VapC9 and an 85-residue minibinder, change by change

The surface to keep in mind is a patch on VapC9, a PIN-like domain-containing protein from an archaeon: the end of one helix, the loops beside it, and both ends of the chain. Everything here, structures and outcomes alike, was computed; nothing was measured at the bench.

Target, VapC9: MTQQIIIDACGWVAIIDAGINFEIELEHLLGNFELIVLPEITKELEKLNLKRARKNSLLLDLLAKKSNAIDYISHDLRHTDDIIYDLALNQNLAVLTVDKNLKMRLFKSGIDVIEVVQNNHLKLIEGL
Binder, starting design: QFRLRRGYSREEVIEKLRRVLEILREAESEEDLAIARNILFRVNRRYPEDANDEYGRIIRRYAGDFEAQKRALIEYVERMLRELQ

Predicted starting complex, target first:
């Protein structure tokens, strides 16, 4: 029915900095979708946004309006990448990220990856 | 109904199922099972031949039981491969 997509902080930054219409592009790639944001990612983005001039805002109100927050409890996972990986693997999510190491890890475990092609658009990398 | 980007051909399904079987047979951790489950989820979405949701029943019945789920998934994949080959 609806493909859930989890986005990390670097992925959102890349989308905003590239001026990508993520809703149009994600619909083309995946059809009906739901954007998921972890509280840890929201906190990271808030810290990053504080360092930005107003004209270069990360538009976090837009993200909050267009996404669903989800709490994922994992007793042993501390790093955000590990939490994203575990959630995507166990709940069959796609992941939007530009982190090279995370993309490779996701791909090798059969998880679909959405990446930002520099200054242009989103691309789907189907997991193995 | 959700659809991923494209459906799988019969040959692609056979290749994916063989990979899943290797993962299952060598599985030593819950993460190994989760990798196998994720691939099987995609196979069932892109090549919908599991009309009775036998996969879903296995996952629910053996949740939290590593050895039982591993064994049931191996049997499930082996059966699918026999029907496709």

On the target, Y85, A88, L89 and N90 lie on the helix, N92 and L93 follow in a loop, G110 to D112 form another loop, and M1 and E126 to L128 are the chain ends. The binder's second helix ran across the middle. There E31 hydrogen-bonded to Y85, A34 and I35 covered L89, R37 bonded to N90, N38 sat over N92 and G110, F41 leaned on N92, and R42 held backbone of G110, G127 and L128. Around the edge, F2 rested on M1, while R6, Y8 and R46 met the acidic E126, and K16 and R19 held backbone near the target's tail.

I'll call the best design so far the reference. Each variant carried two changes to it, so neither change can be judged alone from one result.

1. Let's talk about L4Y with N38W. The binder's L4 had no lasting contact with the target, whereas N38 hydrogen-bonded to the side chain of N92 and the backbone of G110. The pair was predicted to hurt binding badly, and the reference stayed as it was. The model gave no dependable placement for either new side chain. A likely reason is that bulky tryptophan could not replace asparagine's small, polar fit.

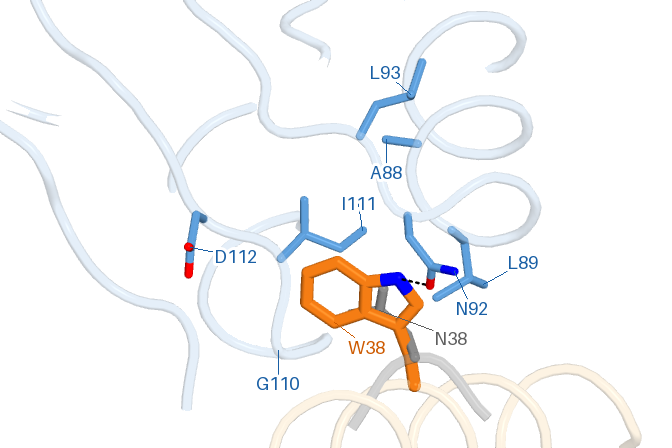
Close-up of N38W, with the old side chain in gray, the new one in orange and the target's A88, L89, N92, L93, G110, I111 and D112 in blue. In every panel, a dashed line is a polar contact in that particular model; the description keeps to bonds found in a majority of the models.

2. The next variant was N38Q with F41Q. N38 had the same bonds to N92 and G110, and one turn along the helix F41 packed against N92. Classification: strongly affinity-reducing, by prediction, so neither change was kept. Again no trustworthy pose came back to show new contacts. Glutamine keeps an amide at 38, but at 41 it gives up an aromatic ring, which may have cost nonpolar cover.

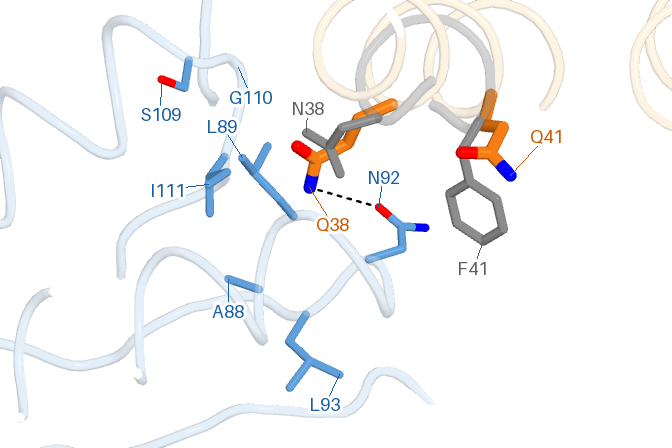
Close-up of N38Q and F41Q with the target's A88, L89, N92, L93, S109, G110 and I111.

3. Now F2I with I39A. F2, in the binder's first loop, lay against the target's M1; I39, on the second helix, only grazed G110 and L128. It would seem that this pair left predicted affinity far lower, and the reference was unchanged. The new contacts could not be read with any confidence. Both changes removed nonpolar bulk, one of them an aromatic ring, and that is a plausible reason.

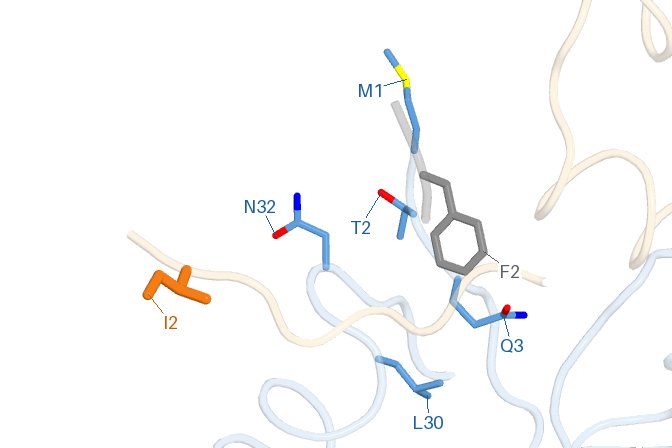
Close-up of F2I, laid onto the earlier design's pose, with the target's M1, T2, Q3, L30 and N32.

4. Let's talk about F2M with N38H. The old residues were the same F2 against M1 and N38 bonded to N92 and G110. The pair was predicted to hurt binding, clearly though less severely than the variants before it, and it was dropped. The pose was too uncertain to say what M2 or H38 touched. Histidine is polar and has a ring, yet it probably did not make up for asparagine's hydrogen bonds.

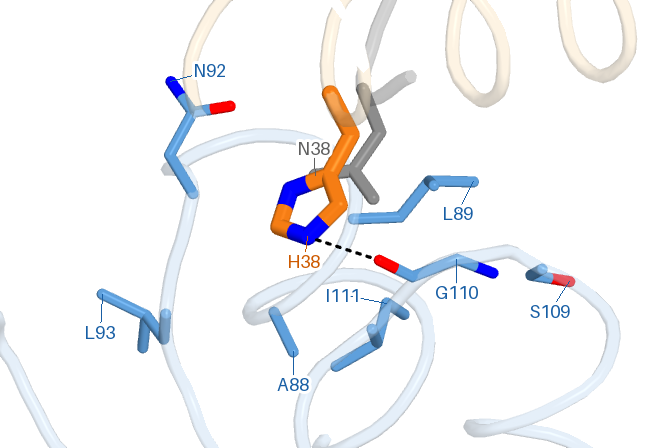
Close-up of N38H with the target's A88, L89, N92, L93, S109, G110 and I111.

5. This variant was K16G with N38L. K16, on the first helix, hydrogen-bonded to the backbone of the target's L128, and N38 held N92 and G110. Classification: strongly affinity-reducing, by prediction; the reference stood. No reliable contacts could be assigned to the new residues. Glycine has no side chain to reach with and leucine cannot hydrogen-bond through its own, so the polar links at both places were probably lost.

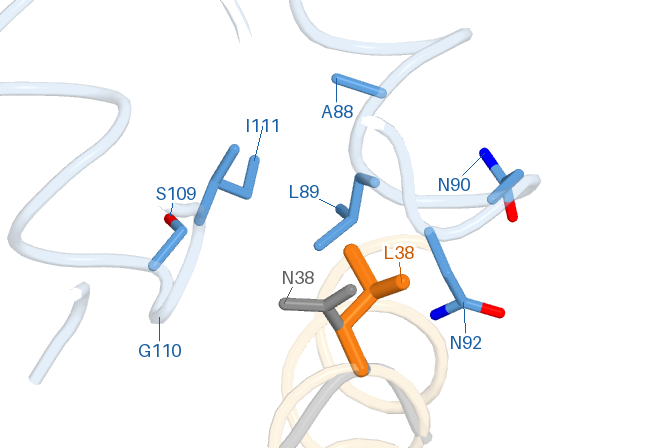
Close-up of N38L, laid onto the earlier design's pose, with the target's A88, L89, N90, N92, S109, G110 and I111.

6. Next, Y8D with K16N. Y8 both hydrogen-bonded to and packed against the target's E126, while K16 reached the backbone of L128. It would seem that the two changes left predicted affinity much lower, and they were not carried forward. The model did not settle on a pose worth reading. Charge offers a likely reason: aspartate puts a negative group near the negative E126, and asparagine removes a positive one close by.

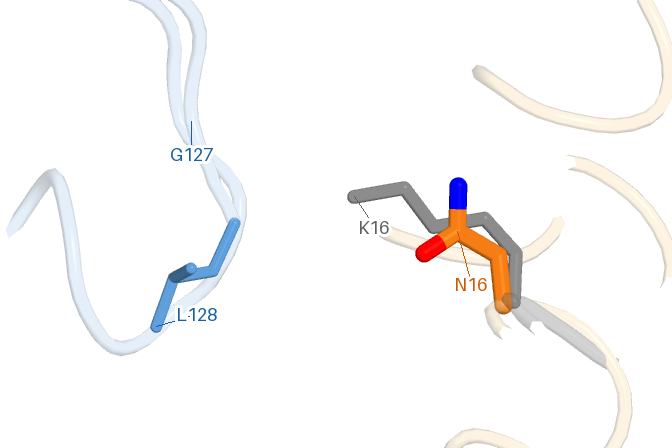
Close-up of K16N, laid onto the earlier design's pose, with the target's G127 and L128.

7. Let's talk about F2Y with N38Y. F2 packed against M1, and N38 made its familiar bonds to N92 and G110. The pair was predicted to help binding by a large margin, and it became the new reference. Y2 kept no lasting contact. Y38, however, packed against A88, L89, N92, L93, G110 and I111, and its side chain hydrogen-bonded to the backbone of L93 and D112. Elsewhere K16 gained a salt bridge with E126, and R42 packed against that same residue. Tyrosine joins a broad ring to a polar hydroxyl, which probably suits this mixed pocket, though F2Y came along and its share is unknown.

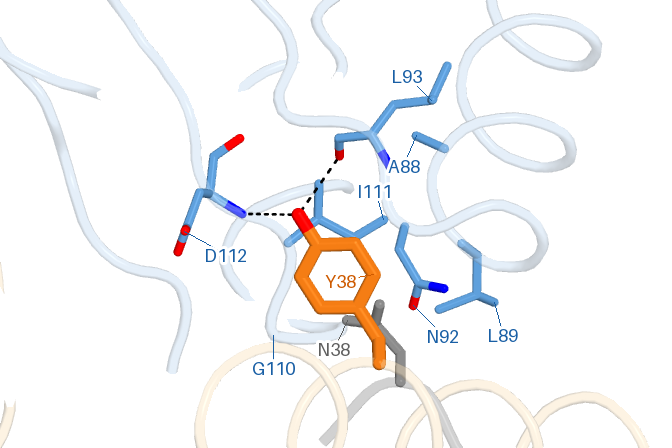
Close-up of N38Y with the target's A88, L89, N92, L93, G110, I111 and D112.

8. With that design as the reference, the variant was Q1S with Y38S. Q1 touched nothing steadily, while Y38 had the wide set of contacts just described. Classification: strongly affinity-reducing, by prediction, and Y38 stayed. No confident arrangement emerged for the serines. Serine keeps a hydroxyl but has no ring, so it probably could not cover the same nonpolar surface.

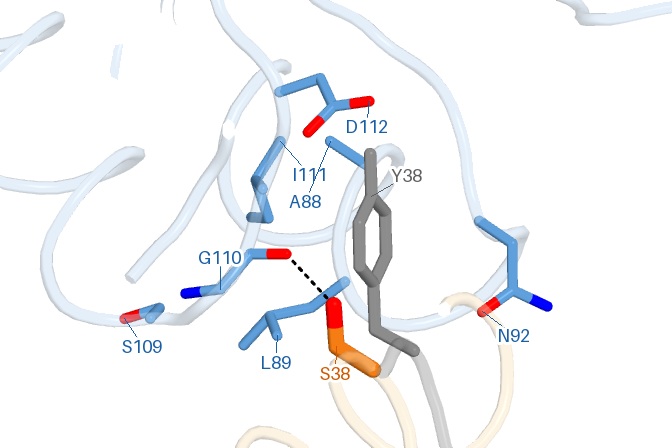
Close-up of Y38S with the target's A88, L89, N92, S109, G110, I111 and D112.

9. Then came I35V with R37M. I35 packed against the target's L89 and S109, and R37 hydrogen-bonded to N90. It would seem that these changes left predicted affinity far lower, so both old residues were retained. The new side chains could not be placed reliably. Methionine cannot offer arginine's hydrogen bonds, so the link to N90 was probably lost; what I35V contributed cannot be separated here.

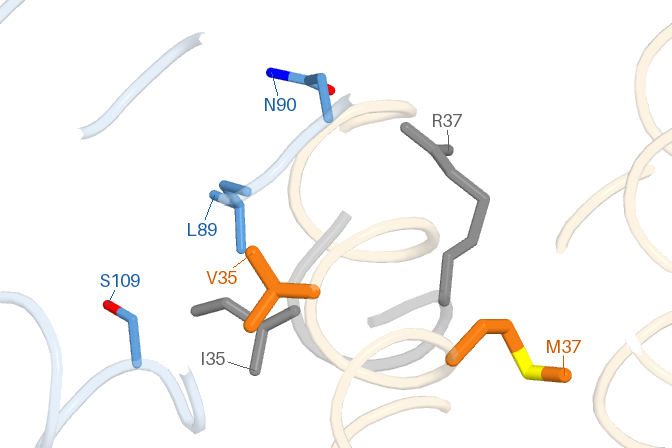
Close-up of I35V and R37M, laid onto the earlier design's pose, with the target's L89, N90 and S109.

10. Let's talk about R3P with R46K. R3 lay against the target's H28, and R46 had salt bridges with D112 and E126. The pair was predicted to help binding, by a plain margin, and it became the reference. P3 made no lasting contact, and K46 kept the bridge to E126 but not the one to D112. E31 now packed against Y85. Lysine's positive charge fits the surviving bridge, but these contacts do not really explain the gain.

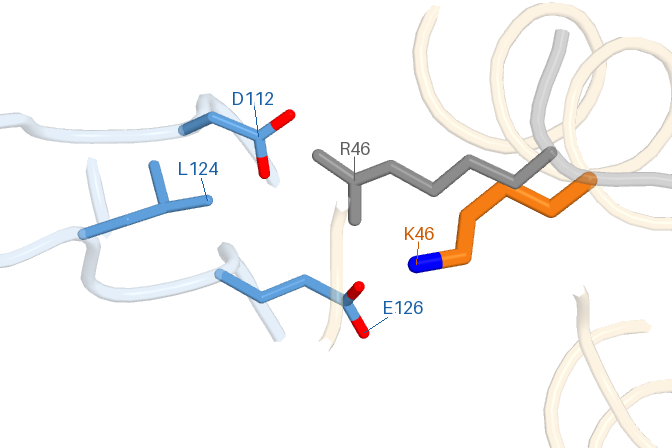
Close-up of R46K with the target's D112, L124 and E126.

11. Against this new reference the variant was I35V with P48A. I35 covered L89 and S109, and P48 had no steady contact with the target. Classification: strongly affinity-reducing, by prediction; the reference held. V35 still packed against L89 and S109, and A48 still touched nothing, so the contacts do not account for the size of the drop. Valine is slightly smaller than isoleucine, and poorer filling over L89 is one possibility.

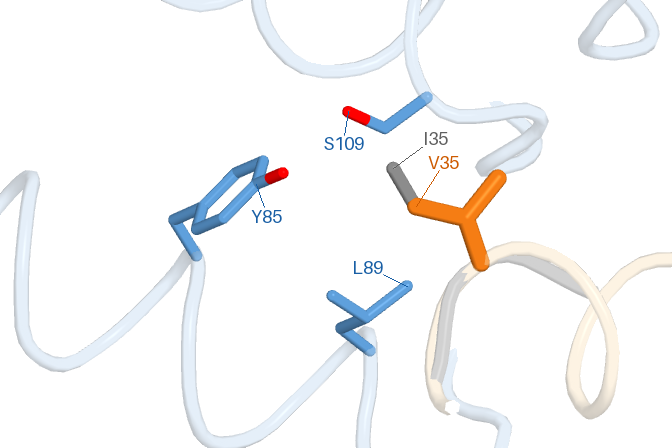
Close-up of I35V with the target's Y85, L89 and S109.

12. Next, I35V with K46R. I35 was again on L89 and S109, and K46 had its salt bridge with E126. It would seem that the pair left predicted affinity much lower, and it was set aside. V35 kept both neighbors, and R46 bridged D112 as well as E126. An extra bridge did not rescue the variant, so the smaller side chain at 35 is again a suspect, not a proven cause.

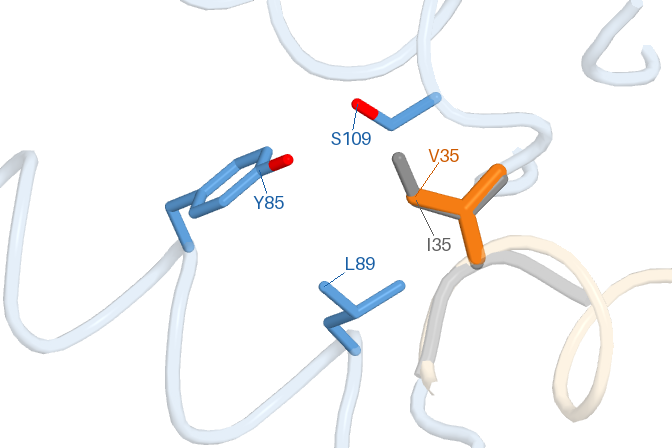
Close-up of I35V with the target's Y85, L89 and S109, from the variant that also carried K46R.

13. Let's talk about I35V with I59V. I35 had its usual place over L89 and S109; I59, on the binder's third helix, did not contact the target. The pair was predicted to hurt binding badly, and the reference was untouched. V35 held the same two contacts and V59 made none. The contact picture is silent once more, though lost bulk at 35 would fit.

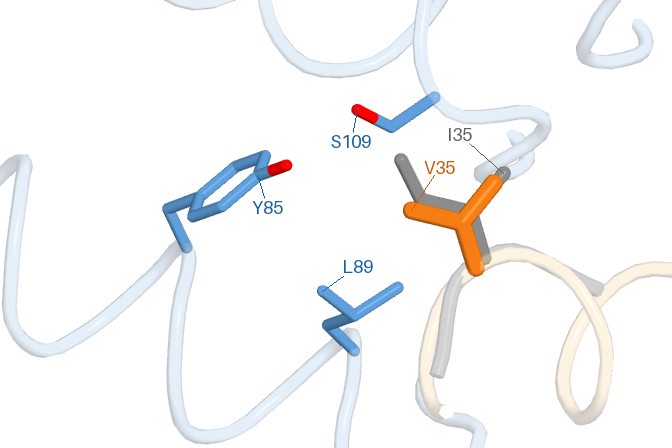
Close-up of I35V with the target's Y85, L89 and S109, from the variant that also carried I59V.

14. This variant was Q1N with G7R. Both residues sat in the binder's opening loop, and neither had a steady contact with the target. Classification: affinity-neutral, by prediction, so the reference was kept. N1 and R7 made no lasting contacts either. With nothing gained or lost at the surface, little change is what one would expect.

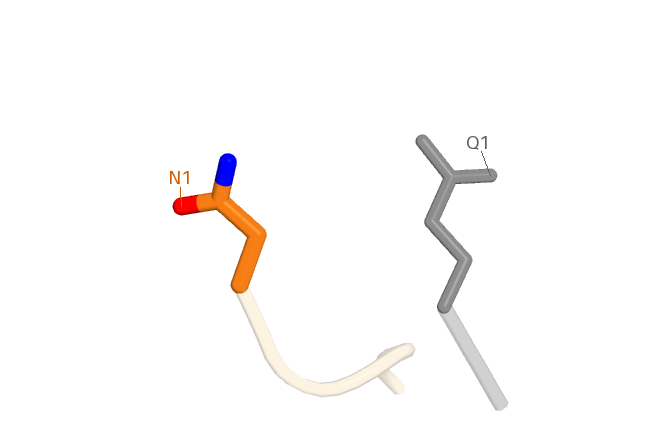
Close-up of Q1N, with the old binder laid onto the new pose; no target residue is close enough to be drawn.

15. Next, R5W with E31D. R5 formed a salt bridge with the target's E27, hydrogen-bonded to the backbone of H28 and packed against L29. E31 bonded to and packed against Y85. It would seem that the changes left predicted affinity far lower, and neither was adopted. W5 packed against L30 instead, and D31 merely brushed L89. F41 gained M1, but R42 no longer packed against E126. Tryptophan has no charge to pair with E27, and aspartate is shorter than glutamate, so both losses make chemical sense.

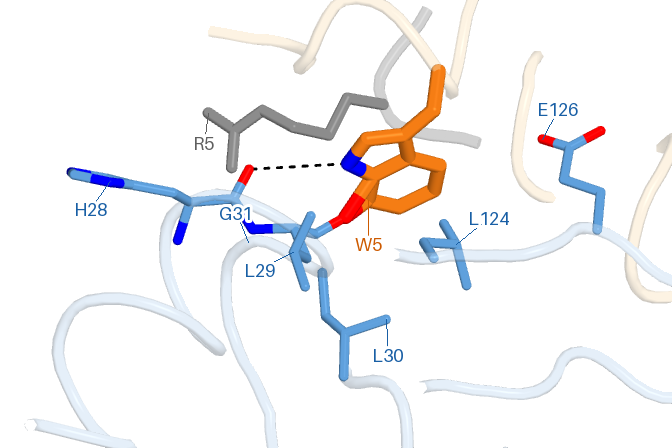
Close-up of R5W, with the old binder laid onto the new pose, and the target's H28, L29, L30, G31, L124 and E126.

16. Let's talk about K46R with R61E. K46 had the salt bridge with E126, and R61, on the third helix, was clear of the target. The pair was predicted to help binding, again by a plain margin, and it became the reference. R46 now only skimmed M1, and E61 touched nothing. F41 and Y47 both packed against M1, and R42 against G127, while K16 and R42 lost E126 and R45 lost its hydrogen bond to Q3. More nonpolar cover at M1 may have helped, but the contacts leave the gain only partly explained.

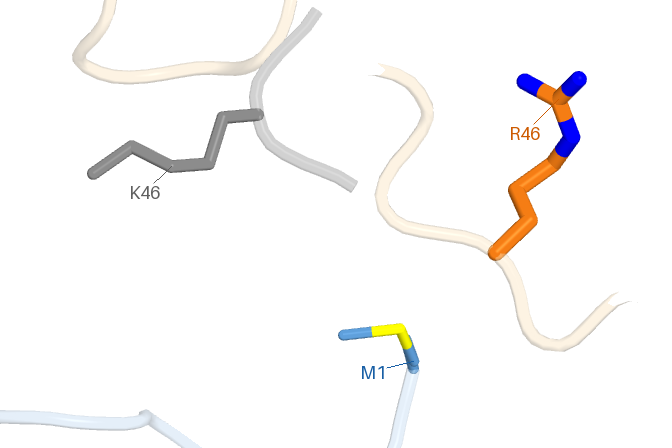
Close-up of K46R, with the old binder laid onto the new pose, and the target's M1.

17. The variant here was I35S with R46L. I35 packed against L89 and S109, and R46 only skimmed M1. Classification: strongly affinity-reducing, by prediction; both changes were discarded. No pose was firm enough to show new contacts. Serine is small and polar, a poor match for the nonpolar L89, and that is the likelier source of trouble.

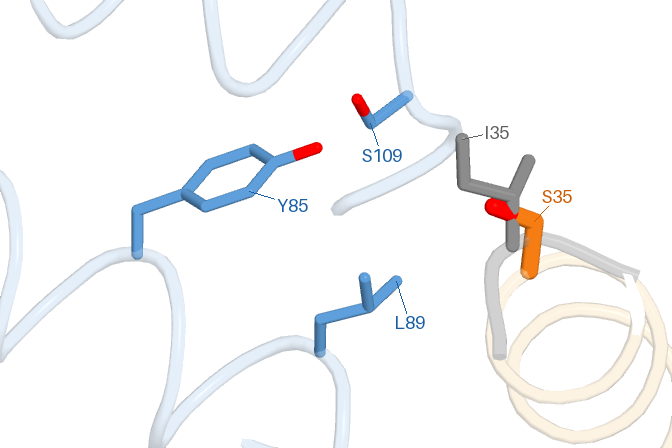
Close-up of I35S with the target's Y85, L89 and S109.

18. Then R19E with E31V. R19 had a slight contact with the target's L128, and E31 hydrogen-bonded to and packed against Y85. It would seem that the pair left predicted affinity much lower, and the reference remained. The new side chains had no dependable placement. Valine's side chain cannot hydrogen-bond, so the link to Y85 was probably lost.

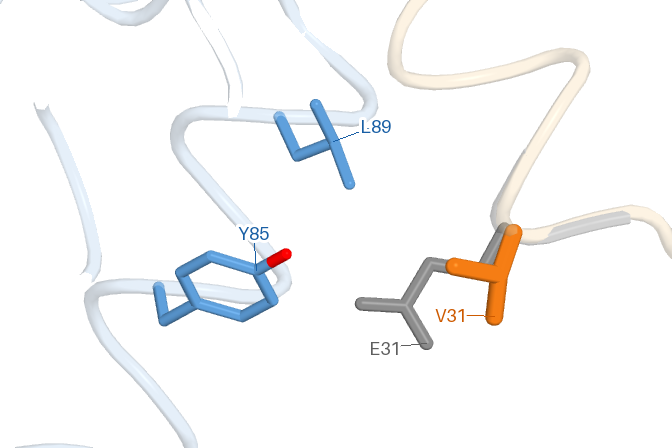
Close-up of E31V, laid onto the earlier design's pose, with the target's Y85 and L89.

The best design overall was therefore the one from variant 16. It differed from the start by F2Y, R3P, N38Y and R61E, with position 46 back to arginine, and its predicted affinity was far higher than the start's.

Final design: QYPLRRGYSREEVIEKLRRVLEILREAESEEDLAIARYILFRVNRRYPEDANDEYGRIIREYAGDFEAQKRALIEYVERMLRELQ

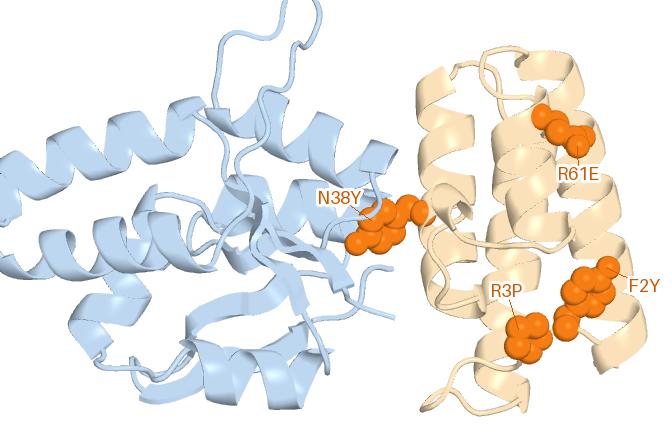
The whole final complex, with the target in pale blue, the binder in pale orange and the side chains that differ from the start as orange spheres.

So what does this target want from a binder? The predictions favor a second helix laid over L89 and the N92 and G110 loops. At 38 they favor tyrosine, a ring with a hydroxyl; tryptophan, glutamine, histidine, leucine and serine all sat in losing pairs. At 35 they favor isoleucine over L89: valine lost in four different pairings and serine in one, though never alone. At 31 they favor glutamate facing Y85, since aspartate and valine both fell short in company.

Around that core, the final model used R37 for N90, R42 for D112 and nearby backbone, and F41 and Y47 for M1 and N92. R42 and Y47 were never varied, so their value is inferred from contacts alone. Near E126 the predictions favored Y8 and gave no support to added negative charge. Position 46 accepted lysine or arginine, depending on the rest of the design, and positions 1 and 7 seemed to matter little. What to avoid, on this evidence, is shrinking the side chain over L89, or giving up the ring or the hydroxyl at 38.